The binder covered a small patch on HicA, the toxin of a bacterial toxin-antitoxin pair: the end of a helix, the turn and strand that follow it, and a neighbouring loop.

Target sequence: MPMKVREILKLLKQDGWYEVEQEGSHRQFKHPVKKGKVTVPVHSKNDDLTPRTEKSILKQAGLI

Starting minibinder, 92 residues: SEEEDRRAEEFLADVMRKYFKGMTEADIKALARELARRLGISPGDVERVAEVIRQFRAVFLEILRENGSVSEKEIRNLAEAAIGMMVAIRNQ

The two are predicted to dock like this:
């Protein structure tokens, strides 16, 4: 089942990702010890993520 | 509870605002004990909480060095993620 945007934001926060900037609907996150950035499109926190976008976010975060 | 977690977030944001620049290791350990108490985290996990504090303090200090200040939005974003990690410790 697809994750909602709010669910992946919660998962990122629990892994330690904090928001650094927002441009329109795209929010960017950094981690205190992990390298790189994670980008999440957020139009509504209740939106379902597509499977492709969900997988991309999780890979960026090193969670898969 | 969610209300207690939100209050801990506000508490940590205030500590960041007022104290993070000058904190000692003893201060970090004291903060870790207080956050563990507020969040209902086992005393056996207090050192894990202290490590989260150290990680986010390092980020705070880097922003301060680069920008000369840490904005209210930055503080709230850091506090939210830090508390998120601590809640994850509680749930393990």
């Amino acid at each position: 089942m697809p994750m909602k945007v709010r669910e992946i934001l919660k998962l990122l926060k629990q892994d330690g990702w904090y928001e650094v900037e927002q441009e329109g609907s795209h929010r960017q996150f950094k981690h205190p010890v992990k390298k790189g950035k994670v980008t999440v499109p957020v139009h509504s926190k209740n939106d379902d993520l597509t499977p492709r976008t969900e997988k991309s976010i999780l890979k960026q975060a090193g969670l898969i | 509870s969610e209300e207690e977690d939100r209050r801990a977030e506000e508490f940590l944001a205030d500590v960041m605002r007022k104290y993070f620049k000058g904190m000692t290791e003893a201060d970090i350990k004291a903060l870790a004990r207080e956050l563990a108490r507020r969040l209902g985290i086992s005393p056996g996990d207090v050192e894990r909480v202290a490590e989260v504090i150290r990680q986010f303090r390092a980020v705070f200090l880097e922003i301060l060095r680069e920008n000369g200040s840490v904005s209210e939005k930055e503080i709230r974003n850091l506090a939210e993620a830090a508390i998120g990690m601590m809640v994850a410790i509680r749930n393990q």

All structures and outcomes here were computed, and none was measured in an experiment.

From the binder's third helix, Gln55, Phe56 and Val59 gathered around target Pro32, the latter two also reaching Tyr18. From its fourth helix, Asn77, Leu78, Glu80, Ala81 and Met85 lay along the target between Lys13 and Glu19. Each mutant carried substitutions in the best binder so far, called the parent sequence.

The first mutant, K73S/G84Q, altered the fourth helix, where Lys73 grazed target Glu19 and Gln22, and Gly84 grazed target Lys13 and Gln14. Under these substitutions, predicted affinity went up, and both were carried forward. Ser73 made no lasting contact, while Gln84 rested against target Lys13 and Gln14. Glutamine probably covered surface that glycine could not reach, and it also suits a helix better.

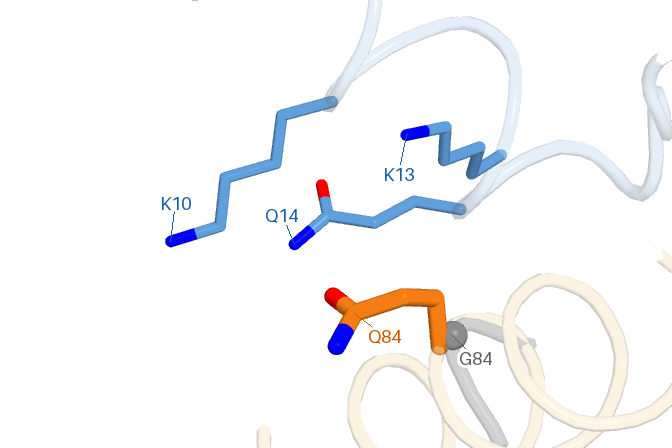
G84Q beside target Lys10, Lys13 and Gln14, with the old residue gray, the new one orange and the target's residues blue. Only one of the repeated predictions is pictured each time, with dashes for its possible hydrogen bonds; the text goes by what most predictions agree on, which may be fewer bonds.

A81L enlarged a fourth-helix alanine that sat against target Tyr18. The modelled hold on the target became far looser. The mutant could not be placed reliably, suggesting that leucine did not fit where the helix passed so close to the target.

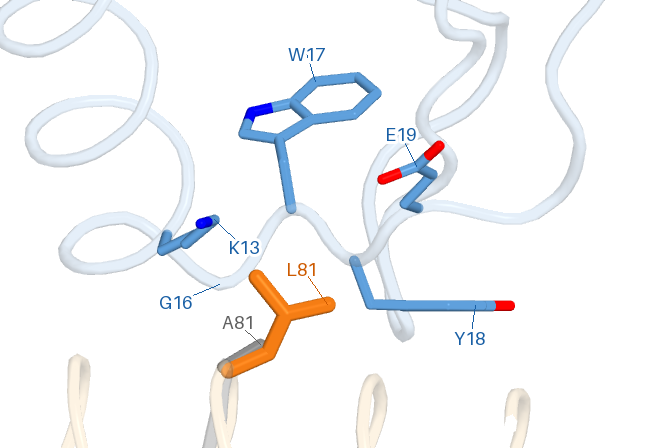
A81L overlaid on the parent's pose, near target Gly16, Trp17 and Tyr18.

Q84G removed the side chain lying on target Lys13 and Gln14. This mutant was predicted to be a worse binder than the parent sequence. Gly84 again only brushed those residues. Because Ser73 remained, the comparison isolated a contribution from the glutamine.

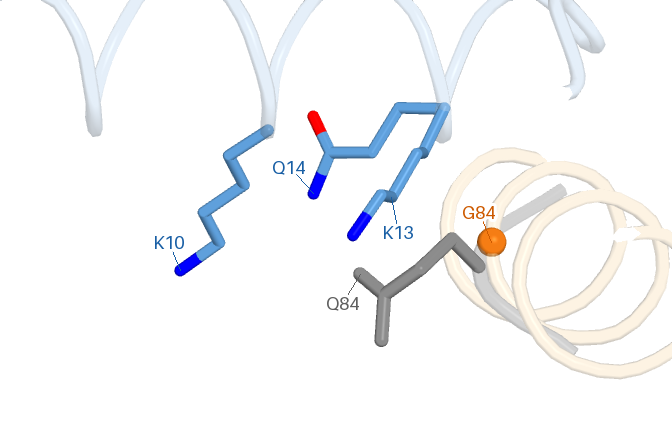
Q84G with target Lys10, Lys13 and Gln14.

I83M/Q84G paired that same reversion with a change at neighbouring Ile83, which had no stable partner on the target. Computed affinity went down. Met83 found no partner either, and Gly84 scarcely reached target Lys13 and Gln14, so the missing glutamine could account for the decline.

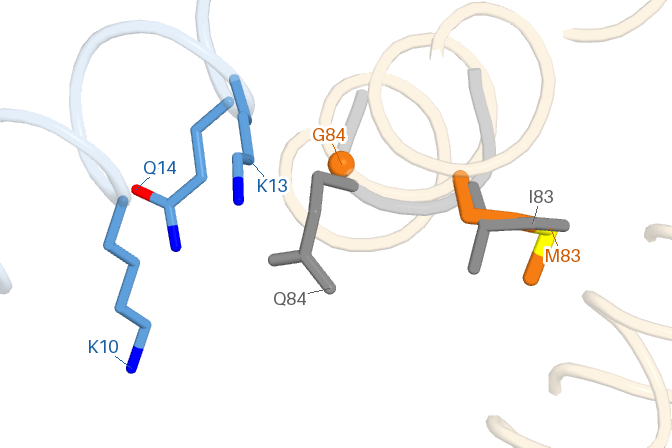
I83M/Q84G with target Lys10, Lys13 and Gln14.

N77R/A81Q replaced Asn77, which lay against target Glu19 and hydrogen-bonded to its backbone, along with the alanine on target Tyr18. The predicted effect was a much looser hold. No dependable bound arrangement emerged. A lost hydrogen bond, crowding at position 81, or both could have been responsible.

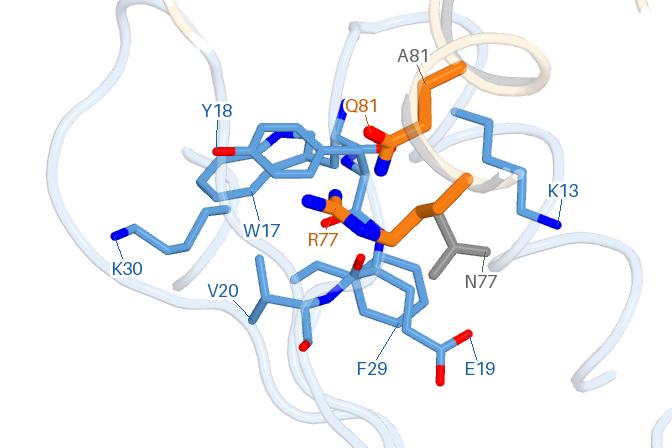
N77R/A81Q overlaid on the parent's pose, near target Trp17, Tyr18 and Glu19.

R57H/N91D changed a residue in each of the third and fourth helices, neither in regular contact with HicA. The mutant was modelled as about as good a binder as the parent sequence, which was retained. His57 and Asp91 also stayed off the target, which may be why the shift in charge mattered little.

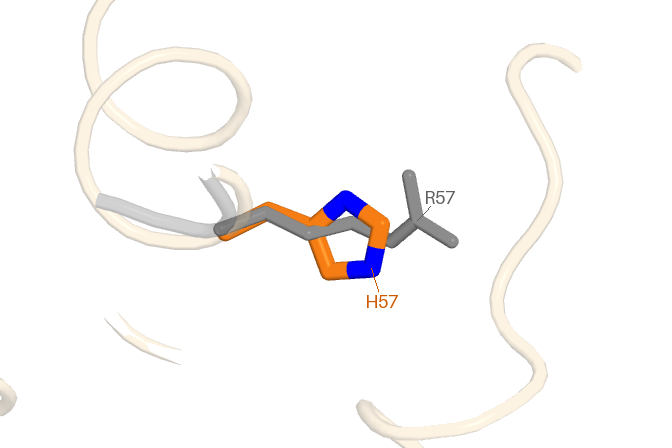
R57H, with no target residue near enough to draw.

F56L/N77S shrank both the phenylalanine that met target Gly16, Tyr18 and Pro32 and the asparagine bonded to target Glu19. Under this pair, expected affinity fell steeply. The binder's position became uncertain. Both shorter side chains might have fallen short of their partners, though this mutant could not separate their effects.

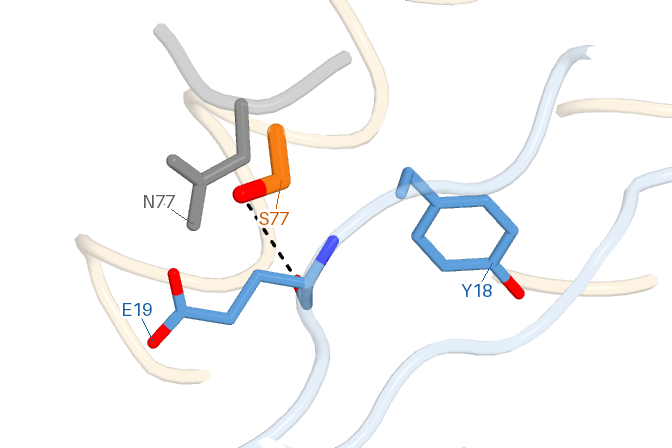
N77S with target Tyr18 and Glu19.

Q55M/N77H exchanged Gln55, which leaned on target Pro32 and Val33, and again the asparagine at the backbone of target Glu19. The computed hold was far looser, with no trustworthy complex to inspect. Histidine can form hydrogen bonds, but its ring may not have reproduced the amide's geometry. Methionine's share was unclear from this pair alone.

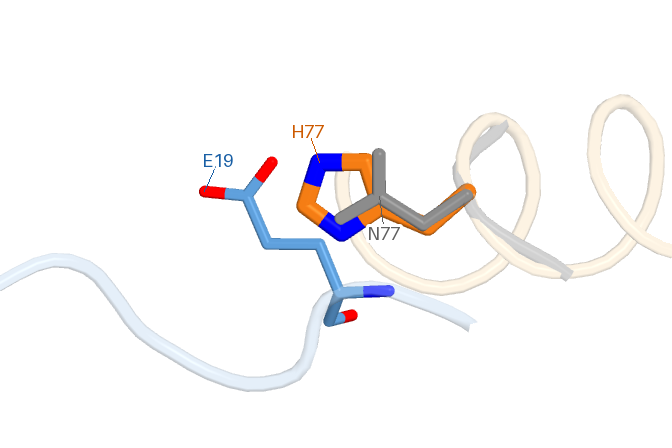
N77H overlaid on the parent's pose, near target Glu19.

Q55F changed only the glutamine on target Pro32 and Val33. The mutant was predicted to bind much more weakly than the parent sequence, and its contacts could not be established. Although those loop residues are nonpolar, a rigid ring may have been too bulky for a place that accommodated a flexible chain.

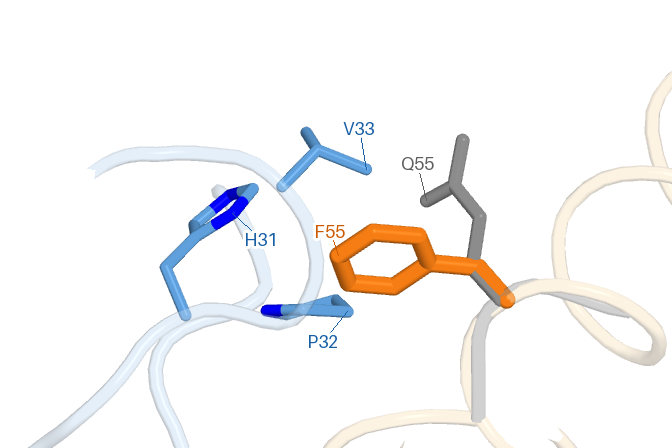
Q55F overlaid on the parent's pose, near target His31, Pro32 and Val33.

F56S/Q84L replaced the ring against target Gly16, Tyr18 and Pro32, and the glutamine against target Lys13 and Gln14. Modelled affinity dropped sharply, and no convincing docked position remained. Serine would leave much of the ring's nonpolar site uncovered, a plausible cause, although Leu84 might have contributed.

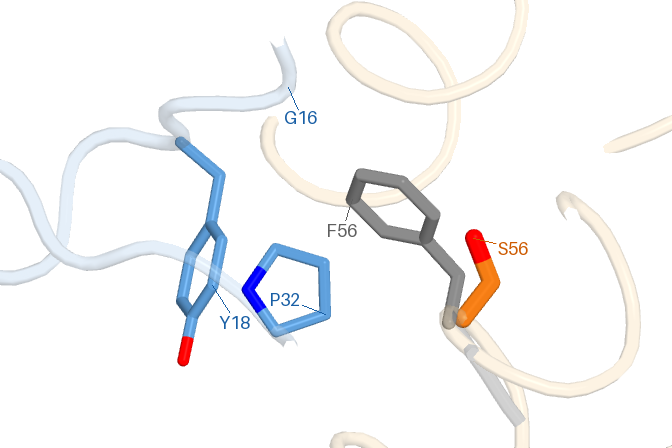
F56S overlaid on the parent's pose, near target Gly16, Tyr18 and Pro32.

A81S added a hydroxyl to the alanine facing target Tyr18. The predicted hold became tighter, and this mutant became the parent sequence. Ser81 kept the tyrosine contact and gained a hydrogen bond to the backbone of target Trp17. Serine was apparently small enough for the gap while offering a partner to a polar group that a methyl could not satisfy.

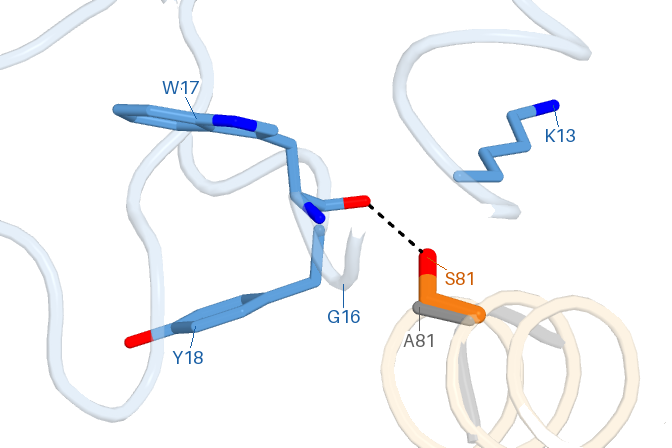
A81S with target Lys13, Gly16, Trp17 and Tyr18.

N77S, now alone, shortened the residue hydrogen-bonded to the backbone of target Glu19. This mutant was computed to be a far worse binder than the new parent sequence, and its placement was unresolved. Serine probably could not span the distance that asparagine did. The side chain that suited position 81 thus did not suit a backbone contact one helical turn away.

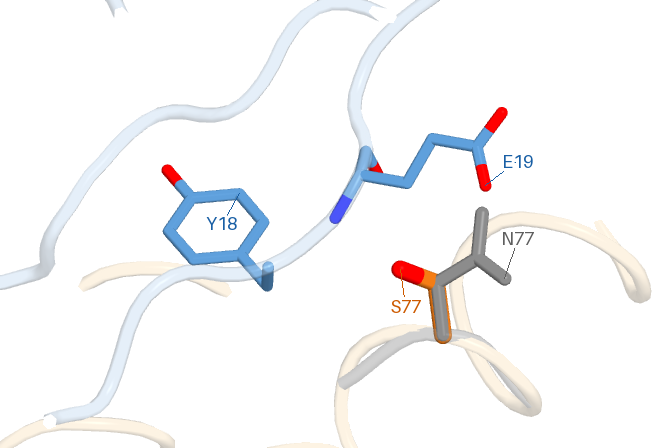
N77S overlaid on the parent's pose, near target Tyr18 and Glu19.

F56V/V59E altered the two third-helix residues that shared target Tyr18 and Pro32, with Phe56 also covering target Gly16. Under these substitutions, predicted affinity plunged. No reliable interface was found. Valine would cover less than the ring, and glutamate would bring a charge into a nonpolar contact, so either could have done the damage.

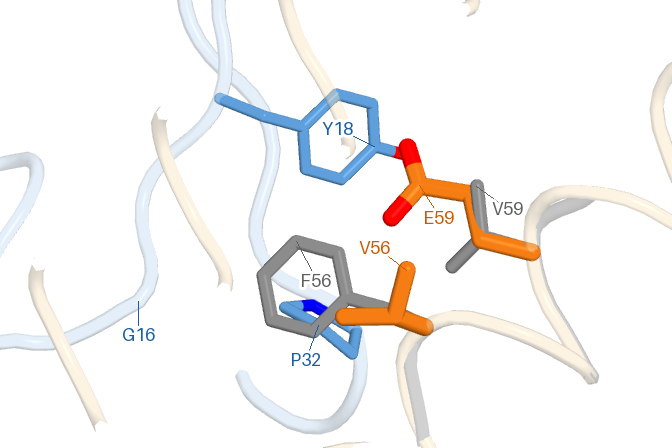
F56V/V59E overlaid on the parent's pose, near target Gly16, Tyr18 and Pro32.

Q55M/S81A replaced the glutamine on target Pro32 and Val33, and the serine that engaged target Trp17 and Tyr18. The modelled hold loosened. Met55 kept the loop contacts and Ala81 still met the tyrosine, but the backbone hydrogen bond was gone, the likeliest cause. This mutant differed from Q55M/N77H only in having Asn77, which pointed to histidine as the source of that earlier, larger loss.

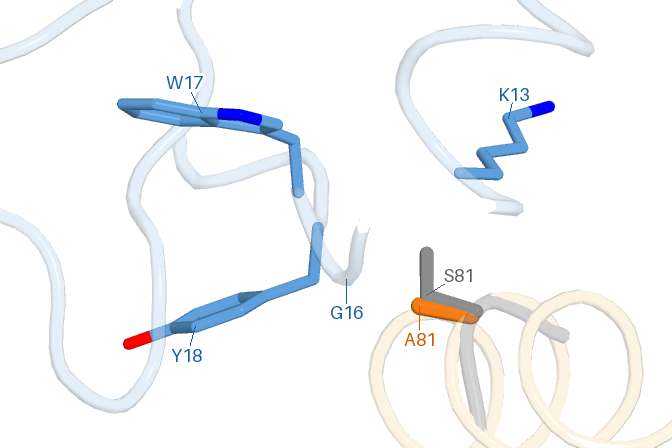
S81A with target Lys13, Gly16, Trp17 and Tyr18.

A13R lay in the binder's first helix, where the alanine had no persistent contact with HicA. The mutant was expected to bind about as well as the parent sequence and was not carried forward. Arg13 likewise engaged nothing on the target, presumably being too distant to matter.

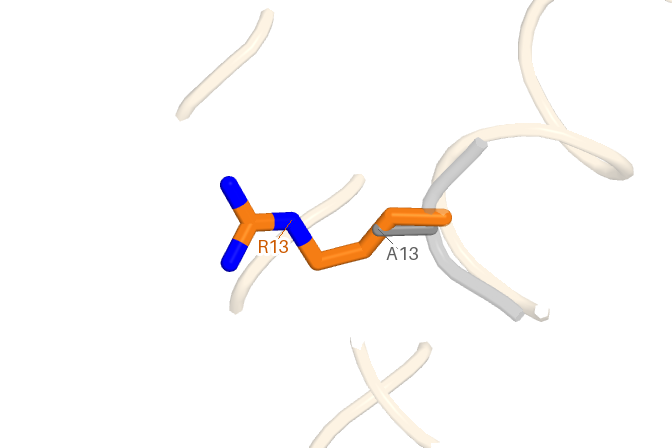
A13R, with no target residue near enough to draw.

F56L by itself swapped the ring on target Gly16, Tyr18 and Pro32 for a branched aliphatic chain. Computed affinity went far down, leaving no well-defined complex. Hydrophobicity alone seemed insufficient here. A broad, flat ring can lie close to glycine and against proline and tyrosine in a way that leucine probably could not.

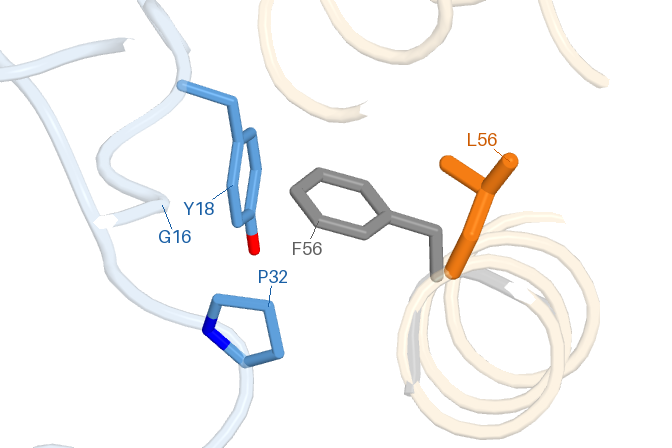
F56L overlaid on the parent's pose, near target Gly16, Tyr18 and Pro32.

E80Y/A88Q changed two fourth-helix residues: Glu80, which lay against target Lys13 in a salt bridge, and Ala88, which skimmed target Gln14. The predicted hold was much looser, and the new contacts were indeterminate. Tyrosine lacks the charge to pair with lysine, a reasonable explanation, but the added bulk at position 88 was not tested separately.

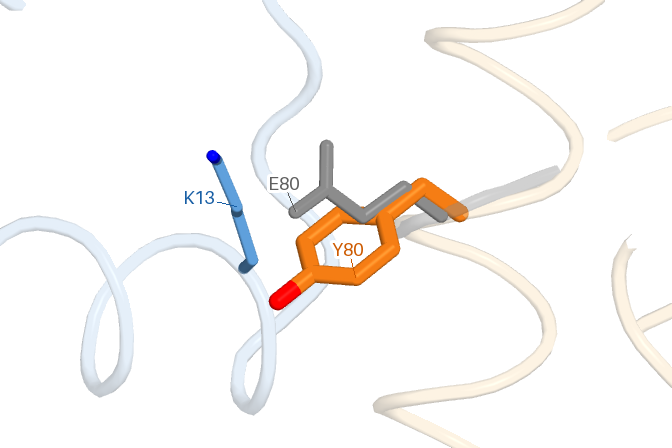
E80Y with target Lys13.

V87F enlarged a fourth-helix valine that only just reached target Gln14. The mutant was modelled as a worse binder than the parent sequence. Phe87 made no consistent contact with the target, and so small a change in contacts did not explain the result.

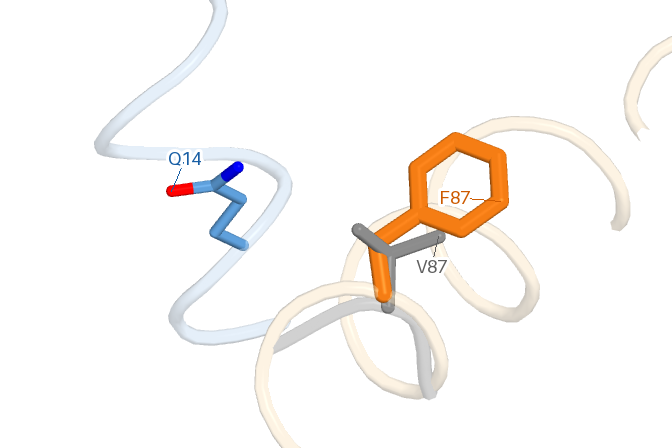
V87F with target Gln14.

S81F/Q84W put aromatic residues in place of the serine at target Trp17 and Tyr18 and the glutamine at target Lys13 and Gln14. Predicted affinity fell heavily, and the binder had no credible placement. Phenylalanine could not make serine's hydrogen bond and probably crowded the site, as leucine seemed to, although tryptophan's part remained unknown.

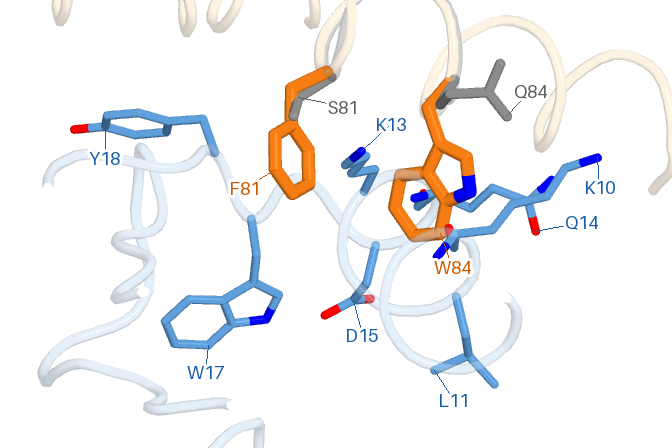
S81F/Q84W overlaid on the parent's pose, near target Lys13, Gln14, Trp17 and Tyr18.

The best design overall carried K73S/A81S/G84Q. It was predicted to bind far better than the starting binder, with a confidently modelled interface.

Final sequence: SEEEDRRAEEFLADVMRKYFKGMTEADIKALARELARRLGISPGDVERVAEVIRQFRAVFLEILRENGSVSESEIRNLAESAIQMMVAIRNQ

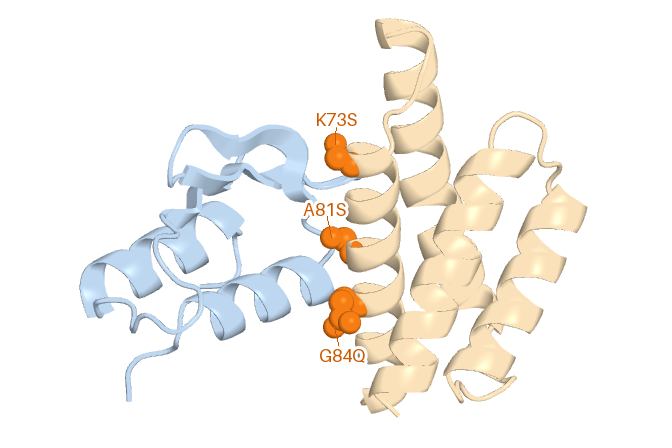
The whole final complex, with the target pale blue, the binder pale orange and the side chains that differ from the start as orange spheres.

On this face of HicA, the predictions favored a nonpolar centre flanked by hydrogen bonds to the target's backbone. The centre was binder Phe56 over target Gly16, Tyr18 and Pro32, supported by binder Val59 and Leu78 on the tyrosine and Met85 at target Asp15 and Gly16, though these supporting residues were never varied alone. The hydrogen bonds called for side chains of suitable length: asparagine at 77 for target Glu19, and serine at 81 for target Trp17.

Around that centre, the predictions favored glutamine at 84 along target Lys13 and Gln14, a flexible chain such as glutamine at 55 on the target's loop and, less certainly, glutamate at 80 to pair with target Lys13. They argued against bulk at 81, glycine at 84, phenylalanine at 55 or 87, smaller residues at 56 and replacing Asn77. Mutants confined to positions away from the interface brought no predicted gain.